Researcher: A tyrosine sits on a strand of this target, a short chain dehydrogenase from Sphingobacteriaceae, beside a helix bearing hydrophobic side chains. The binder is a helical minibinder of 63 residues.

Target: MNLKNKTILITGGASGIGLEAAKQFLTLGNKVIITGRNLLKLEEAKKAYPELTIIQSDAANPQDAIALFQKVEYLGRIDILYNNVGVMSGPLNLGVASAKHFEAAENEININYLGVIQLNNLFIEMLNV

Starting binder: PPLTEKERKRRIREGISALLSALQAGASYEETERVAESYRDVSPEALAFLYQIRNTYHALKAQ

How do they meet?

Modeller: Every structure and every effect of a mutation here is inferred by computation, and none is measured. The binder's first helix lies along the target helix running through Ile17, Glu20, Ala21, Gln24 and Phe25. Its third helix covers that tyrosine, target Tyr82, and reaches target Ile80 and the N-terminus. Each mutant is compared with the template, the best binder so far.

Researcher: What would you expect from Arg13Lys in the binder's first helix?

Modeller: Stronger predicted binding, so this becomes the template. Like arginine, lysine rests against target Glu20 while its backbone hydrogen-bonds to target Gln24. Both offer a positive charge near the glutamate, and the unchanged contacts don't explain the gain.

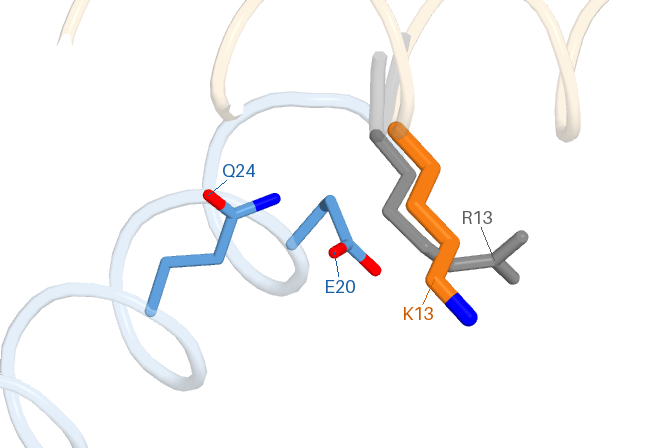
Arg13Lys beside target Glu20 and Gln24, with the old side chain gray, the new one orange and target residues blue. These views use one predicted model apiece and draw its polar contacts as dashes; only those that persist from model to model count as bonds in the text.

Researcher: What does Gln24Met, further along that binder helix, do to predicted affinity?

Modeller: It lowers it, and the template stands. The glutamine hydrogen-bonds to target Asn2, whereas methionine leans on target Leu28 instead. Binder Lys13 also ends up near the like charge of target Lys23. The new hydrophobic contact apparently cannot repay these costs.

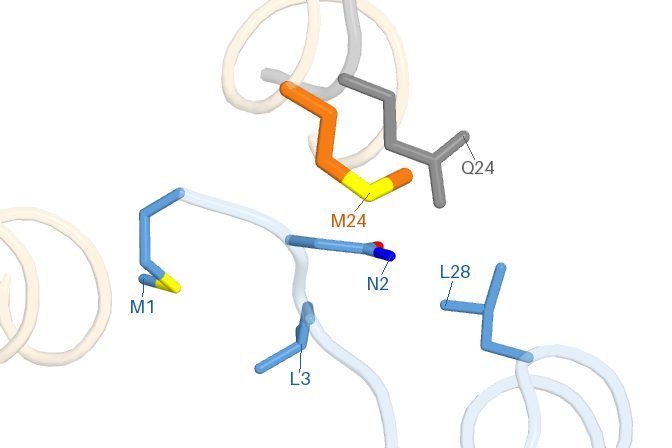
Gln24Met with target Met1, Asn2, Leu3 and Leu28.

Researcher: Suppose Leu20Phe+Ile53Pro were present. Would this be a poorer binder?

Modeller: Yes, it is predicted to be far poorer. The pose shifts, and Phe20 spreads over target Leu3, Ala21, Gln24 and Phe25, giving up leucine's contact with Leu28. In the third helix, Ile53 lies against target Phe25 and Tyr82, but proline only grazes Tyr82. Proline also disrupts helices, though neither mutation can be blamed separately.

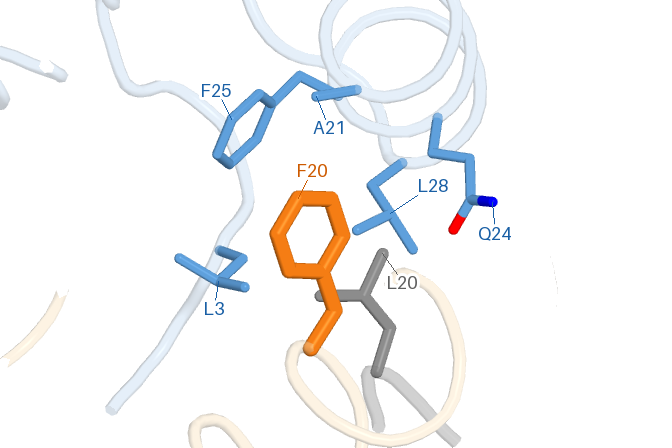
Leu20Phe with target Leu3, Ala21, Gln24, Phe25 and Leu28.

Researcher: Would Thr56Glu, in the third helix, count as affinity-maturing?

Modeller: No, it sharply erodes predicted affinity. Threonine nestles against target Ile80 and Tyr82, while the mutant has no reliable placement on the target. A longer, charged side chain probably fits badly against that hydrophobic strand surface.

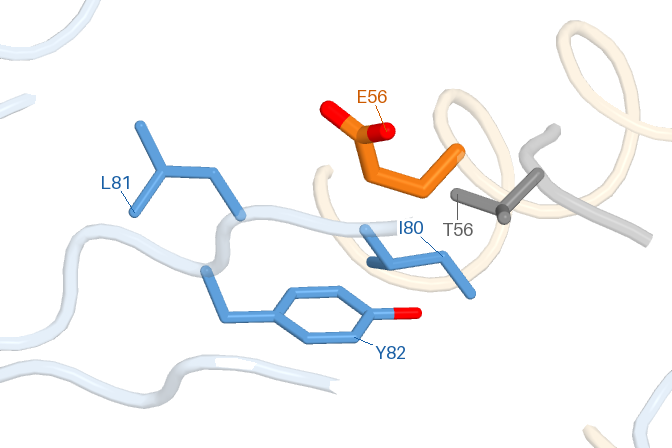
Thr56Glu near target Ile80, Leu81 and Tyr82.

Researcher: Briefly: Leu20Asn and binding?

Modeller: Severely impaired, in the prediction. Leucine sits against target Phe25 and Leu28, and with asparagine no convincing complex emerges. The two are similar in size, so the likely trouble is a polar amide facing a greasy patch.

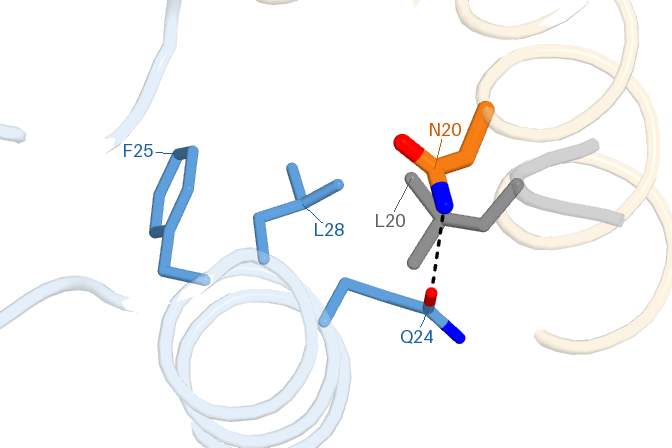
Leu20Asn near target Gln24, Phe25 and Leu28.

Researcher: True or false: Tyr57Asn strengthens binding.

Modeller: False; modelled binding gets weaker. This third-helix tyrosine lies against target Met1 and Leu3 and hydrogen-bonds to their backbone. Asparagine keeps only a contact with Met1, presumably lacking the reach for the rest. Binder Leu23 gains a backbone hydrogen bond with target Met1, but the template stays ahead.

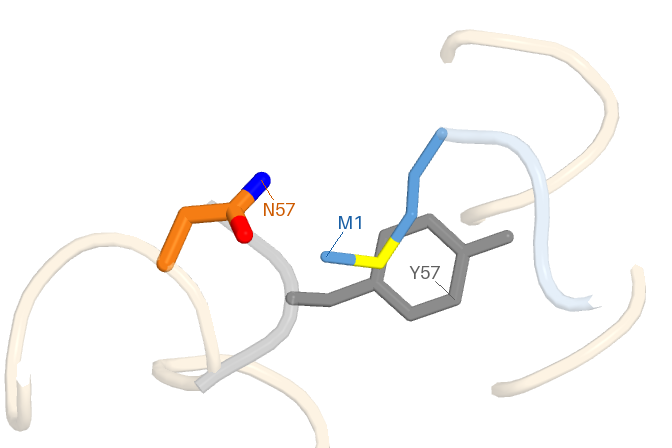
Tyr57Asn beside target Met1, with the old binder laid onto the new pose.

Researcher: What should we expect from Phe49Glu?

Modeller: Much weaker predicted binding. The binder's Phe49 lodges among target Ile10, Ile17, Ala21, Tyr82 and Asn84, bridging helix and strands. With glutamate the binding mode becomes uncertain, plausibly because a carboxylate neither fills that mostly nonpolar hollow nor tolerates burial there.

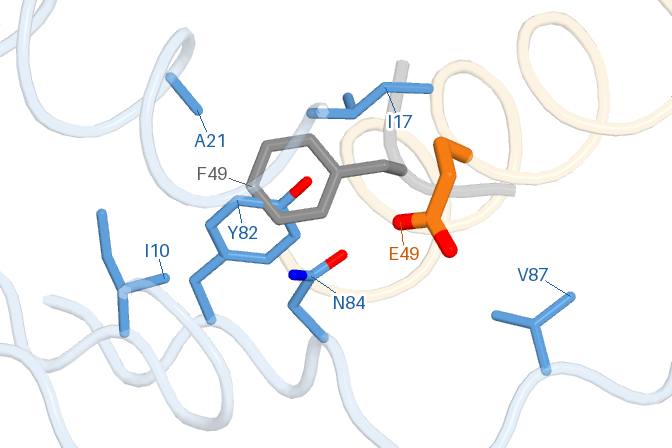
Phe49Glu among target Ile10, Ile17, Ala21, Tyr82, Asn84 and Val87.

Researcher: How does Thr56Leu affect affinity?

Modeller: Predicted affinity falls steeply. Threonine's snug fit against target Ile80 and Tyr82 again gives way to an unreliable pose. Since hydrophobic leucine fares badly too, charge alone cannot explain the glutamate result. Both are larger than threonine, which suggests that space is tight.

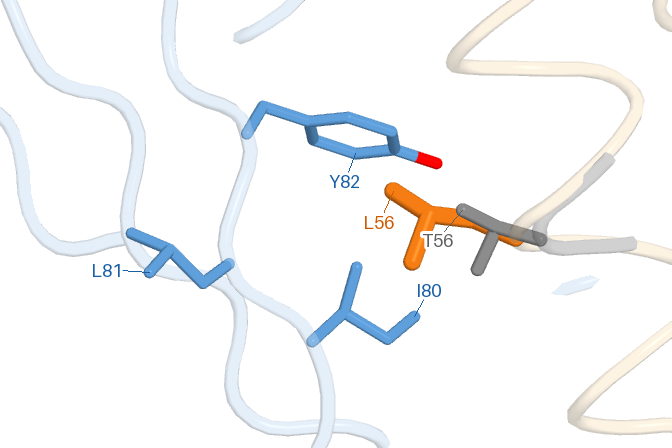
Thr56Leu laid onto the earlier design's pose, near target Ile80, Leu81 and Tyr82.

Researcher: With Lys13Ala+Gln24Glu, would the binder be poorer?

Modeller: Yes, it is computed to be poorer. Alanine loses lysine's contact with target Glu20 and only brushes target Gln24. The binder's new Glu24 still touches target Asn2, but without the hydrogen bond. Binder Ser17 also loses its backbone bond to target Gln24, so the first helix seems less well seated. Either mutation could be responsible.

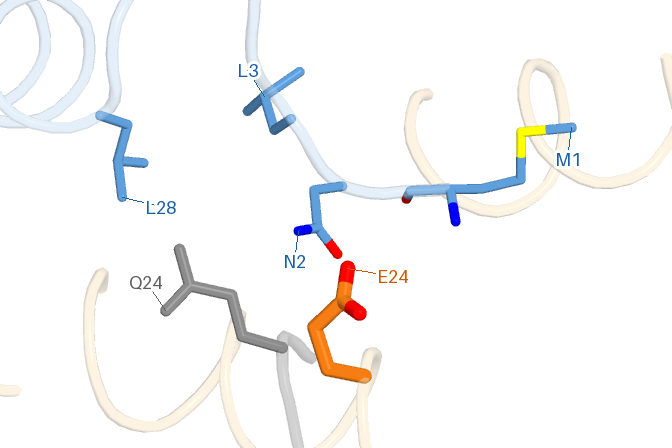
Gln24Glu with target Met1, Asn2, Leu3 and Leu28.

Researcher: Would Gln24Met+Gln52Asn mature affinity?

Modeller: No, predicted affinity erodes badly, and no dependable pose remains. Binder Gln24 bonds to target Asn2, while binder Gln52 lies on target Tyr82 and hydrogen-bonds to the backbone of Asn83. Gln24Met alone does less harm, so shortening residue 52 appears to add damage, perhaps by pulling its amide out of reach.

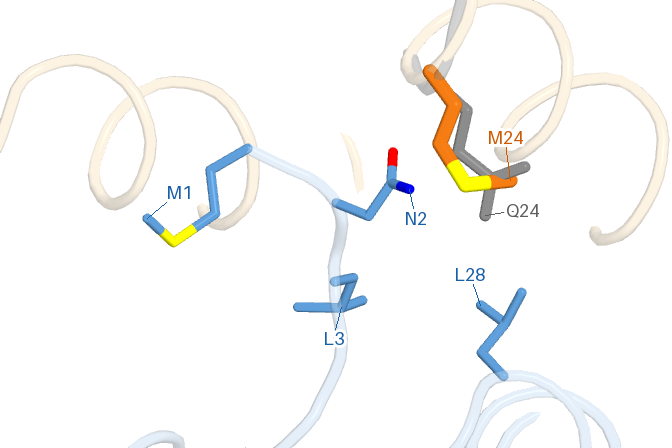
Gln24Met near target Met1, Asn2, Leu3 and Leu28.

Researcher: In brief, Leu23Lys+Phe49Met?

Modeller: Modelled binding is greatly impaired, with no trustworthy placement. Binder Leu23 only skims target Met1, whereas Phe49 fills the hollow beside target Tyr82. I suspect flexible methionine replaces the ring poorly, which would fit the glutamate result, but the added lysine could also contribute.

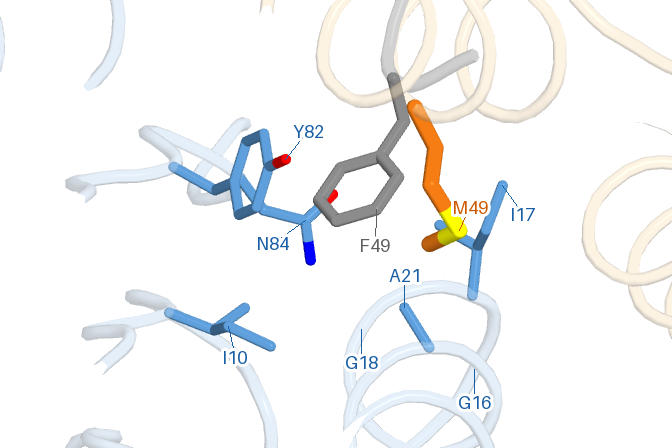
Phe49Met laid onto the earlier design's pose, among target Ile10, Ile17, Ala21, Tyr82 and Asn84.

Researcher: True or false: Ile53Met strengthens binding.

Modeller: True, predicted binding improves, and this is the new template. Methionine touches target Phe25 and Tyr82, as isoleucine does. Nearby, binder Gln24 gains contact with target Leu3, and binder Tyr57 with target Ile80. An unbranched, flexible side chain may let the helices settle better around those rings.

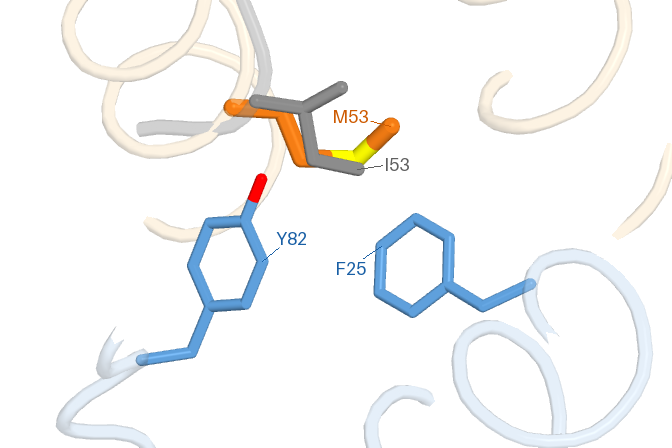
Ile53Met against target Phe25 and Tyr82.

Researcher: What would you expect from Thr32Val, in the second helix?

Modeller: Far weaker binding, by the prediction. Neither residue makes a lasting contact with the target, yet the newly gained contacts with target Leu3 and Ile80 disappear. Losing the hydroxyl might disturb the binder's own fold, but the contacts don't explain so large a drop.

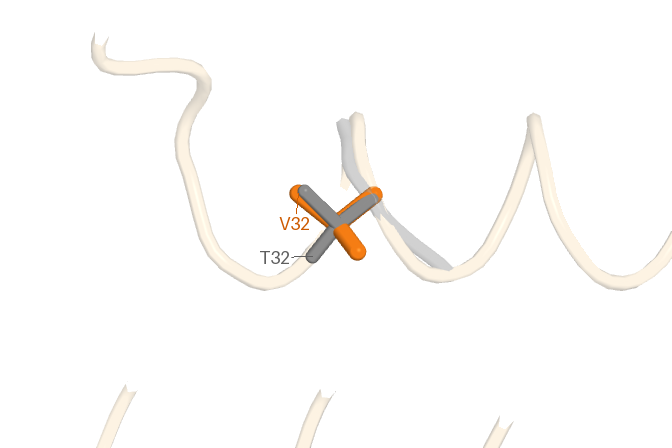
Thr32Val, with no target residue close enough to be drawn.

Researcher: What does Lys61Glu, near the binder's C-terminus, do to affinity?

Modeller: It lowers predicted affinity. Both side chains touch target Met1, and glutamate adds a hydrogen bond to its backbone. However, binder Tyr57 loses target Leu3 and Ile80, and binder Gln24 trades target Leu3 for Asn2. The extra bonding at the chain end may come at the expense of more useful hydrophobic packing.

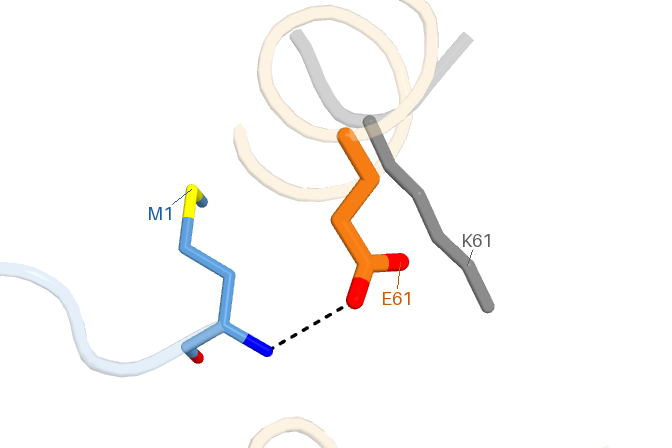
Lys61Glu beside target Met1.

Researcher: Suppose Arg54Leu were present. A poorer binder?

Modeller: Yes, a poorer one in the prediction. Neither residue at this third-helix position steadily engages the target. Still, binder Thr56 loses target Tyr82, binder Tyr57 loses Ile80 and binder Gln24 loses Leu3. The effect looks indirect, perhaps through how the helix sits.

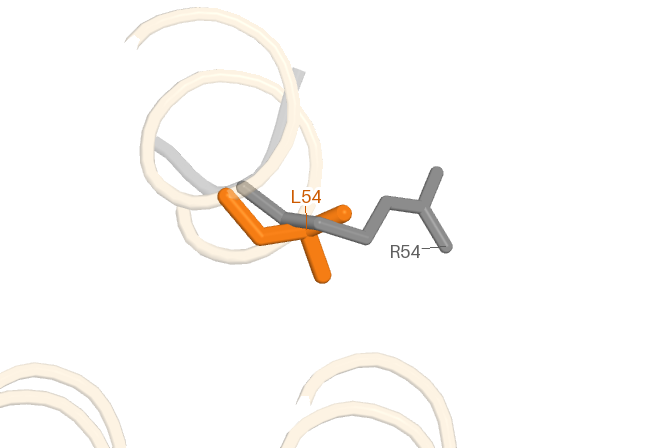
Arg54Leu, with no target residue close enough to be drawn.

Researcher: Would Ala46Leu+Lys61Glu be affinity-maturing?

Modeller: Yes, it is predicted to mature affinity, and both mutations enter the template. Ala46, in the third helix, scarcely reaches target Ile17, while leucine rests against it. Glu61 touches target Met1 as lysine does, and binder Leu23 and His58 gain contacts with Met1. Because Lys61Glu alone is unfavorable, the gain probably comes from leucine covering a hydrophobic spot, although the pair may cooperate.

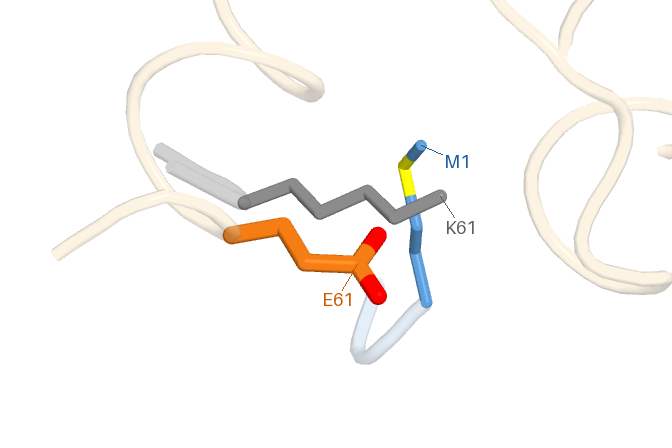
Lys61Glu next to target Met1.

Researcher: Briefly: Lys13Leu and binding?

Modeller: Heavily impaired, as modelled. Leucine hardly reaches target Glu20 or Gln24, losing lysine's close contact and backbone hydrogen bond. Further along, binder Leu20 lets go of target Leu3 and Leu28. Taken with the arginine and alanine results, this suggests that a long, positive side chain helps seat the first helix.

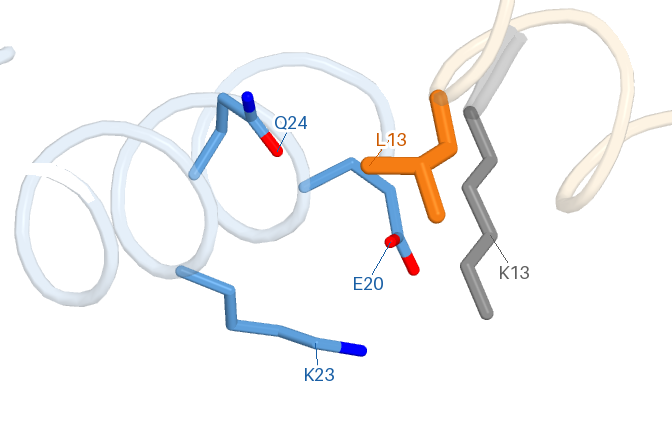
Lys13Leu near target Glu20, Lys23 and Gln24.

Researcher: True or false: Gln63Lys strengthens binding.

Modeller: False; predicted binding is essentially unchanged, so the template stays. The binder's terminal glutamine just brushes target Val129, while lysine hydrogen-bonds to the backbone of target Leu127. A bond between floppy chain ends probably adds little.

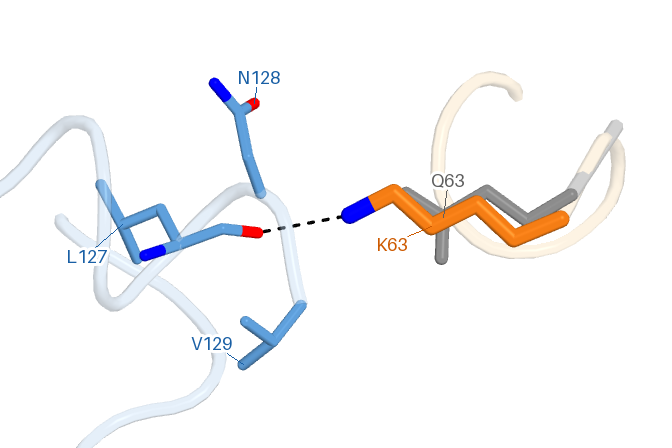
Gln63Lys near target Leu127, Asn128 and Val129.

Researcher: Which design comes out best overall?

Modeller: The one carrying Arg13Lys+Ala46Leu+Ile53Met+Lys61Glu. It is predicted to bind far better than the starting binder, with a confidently modelled interface.

Final binder: PPLTEKERKRRIKEGISALLSALQAGASYEETERVAESYRDVSPELLAFLYQMRNTYHALEAQ

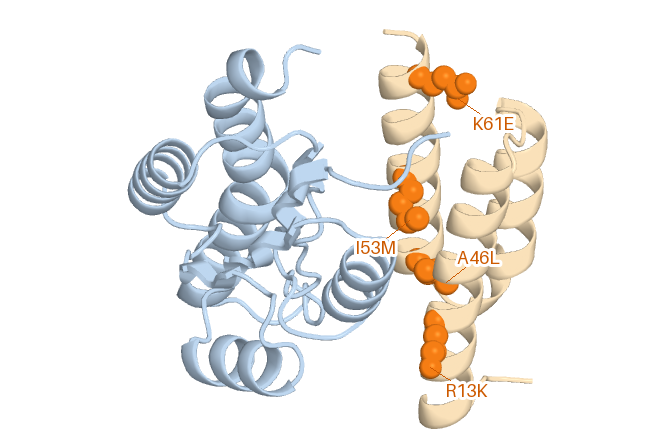
The whole final complex, with the target pale blue, the binder pale orange and side chains that differ from the start as orange spheres.

Researcher: So what does this target want from a binder?

Modeller: The predictions favor a hydrophobic center fitted closely to the target's helix and strands. On the binder's third helix, that means an aromatic ring at 49 between target Ile17, Ala21 and Tyr82, methionine at 53 against Tyr82, and a small residue such as threonine at 56 over Ile80. Leucine at 46 covers target Ile17, and tyrosine at 57 reaches target Leu3, Phe25 and Ile80. From the first helix, leucine at 20 meets target Phe25 and Leu28.

Around that center, they favor lysine at binder position 13 beside target Glu20, glutamine at 24 near the target's N-terminus, and glutamine at 52 reaching the backbone of target Asn83. They argue against polar or charged replacements at 20 and 49, bulk at 56, a short side chain at 57, and probably proline within the third helix. Binder Thr32 and Arg54 are best kept despite making no steady contact, and extra hydrogen bonds at the chain ends appear not to be worth any loss of central packing.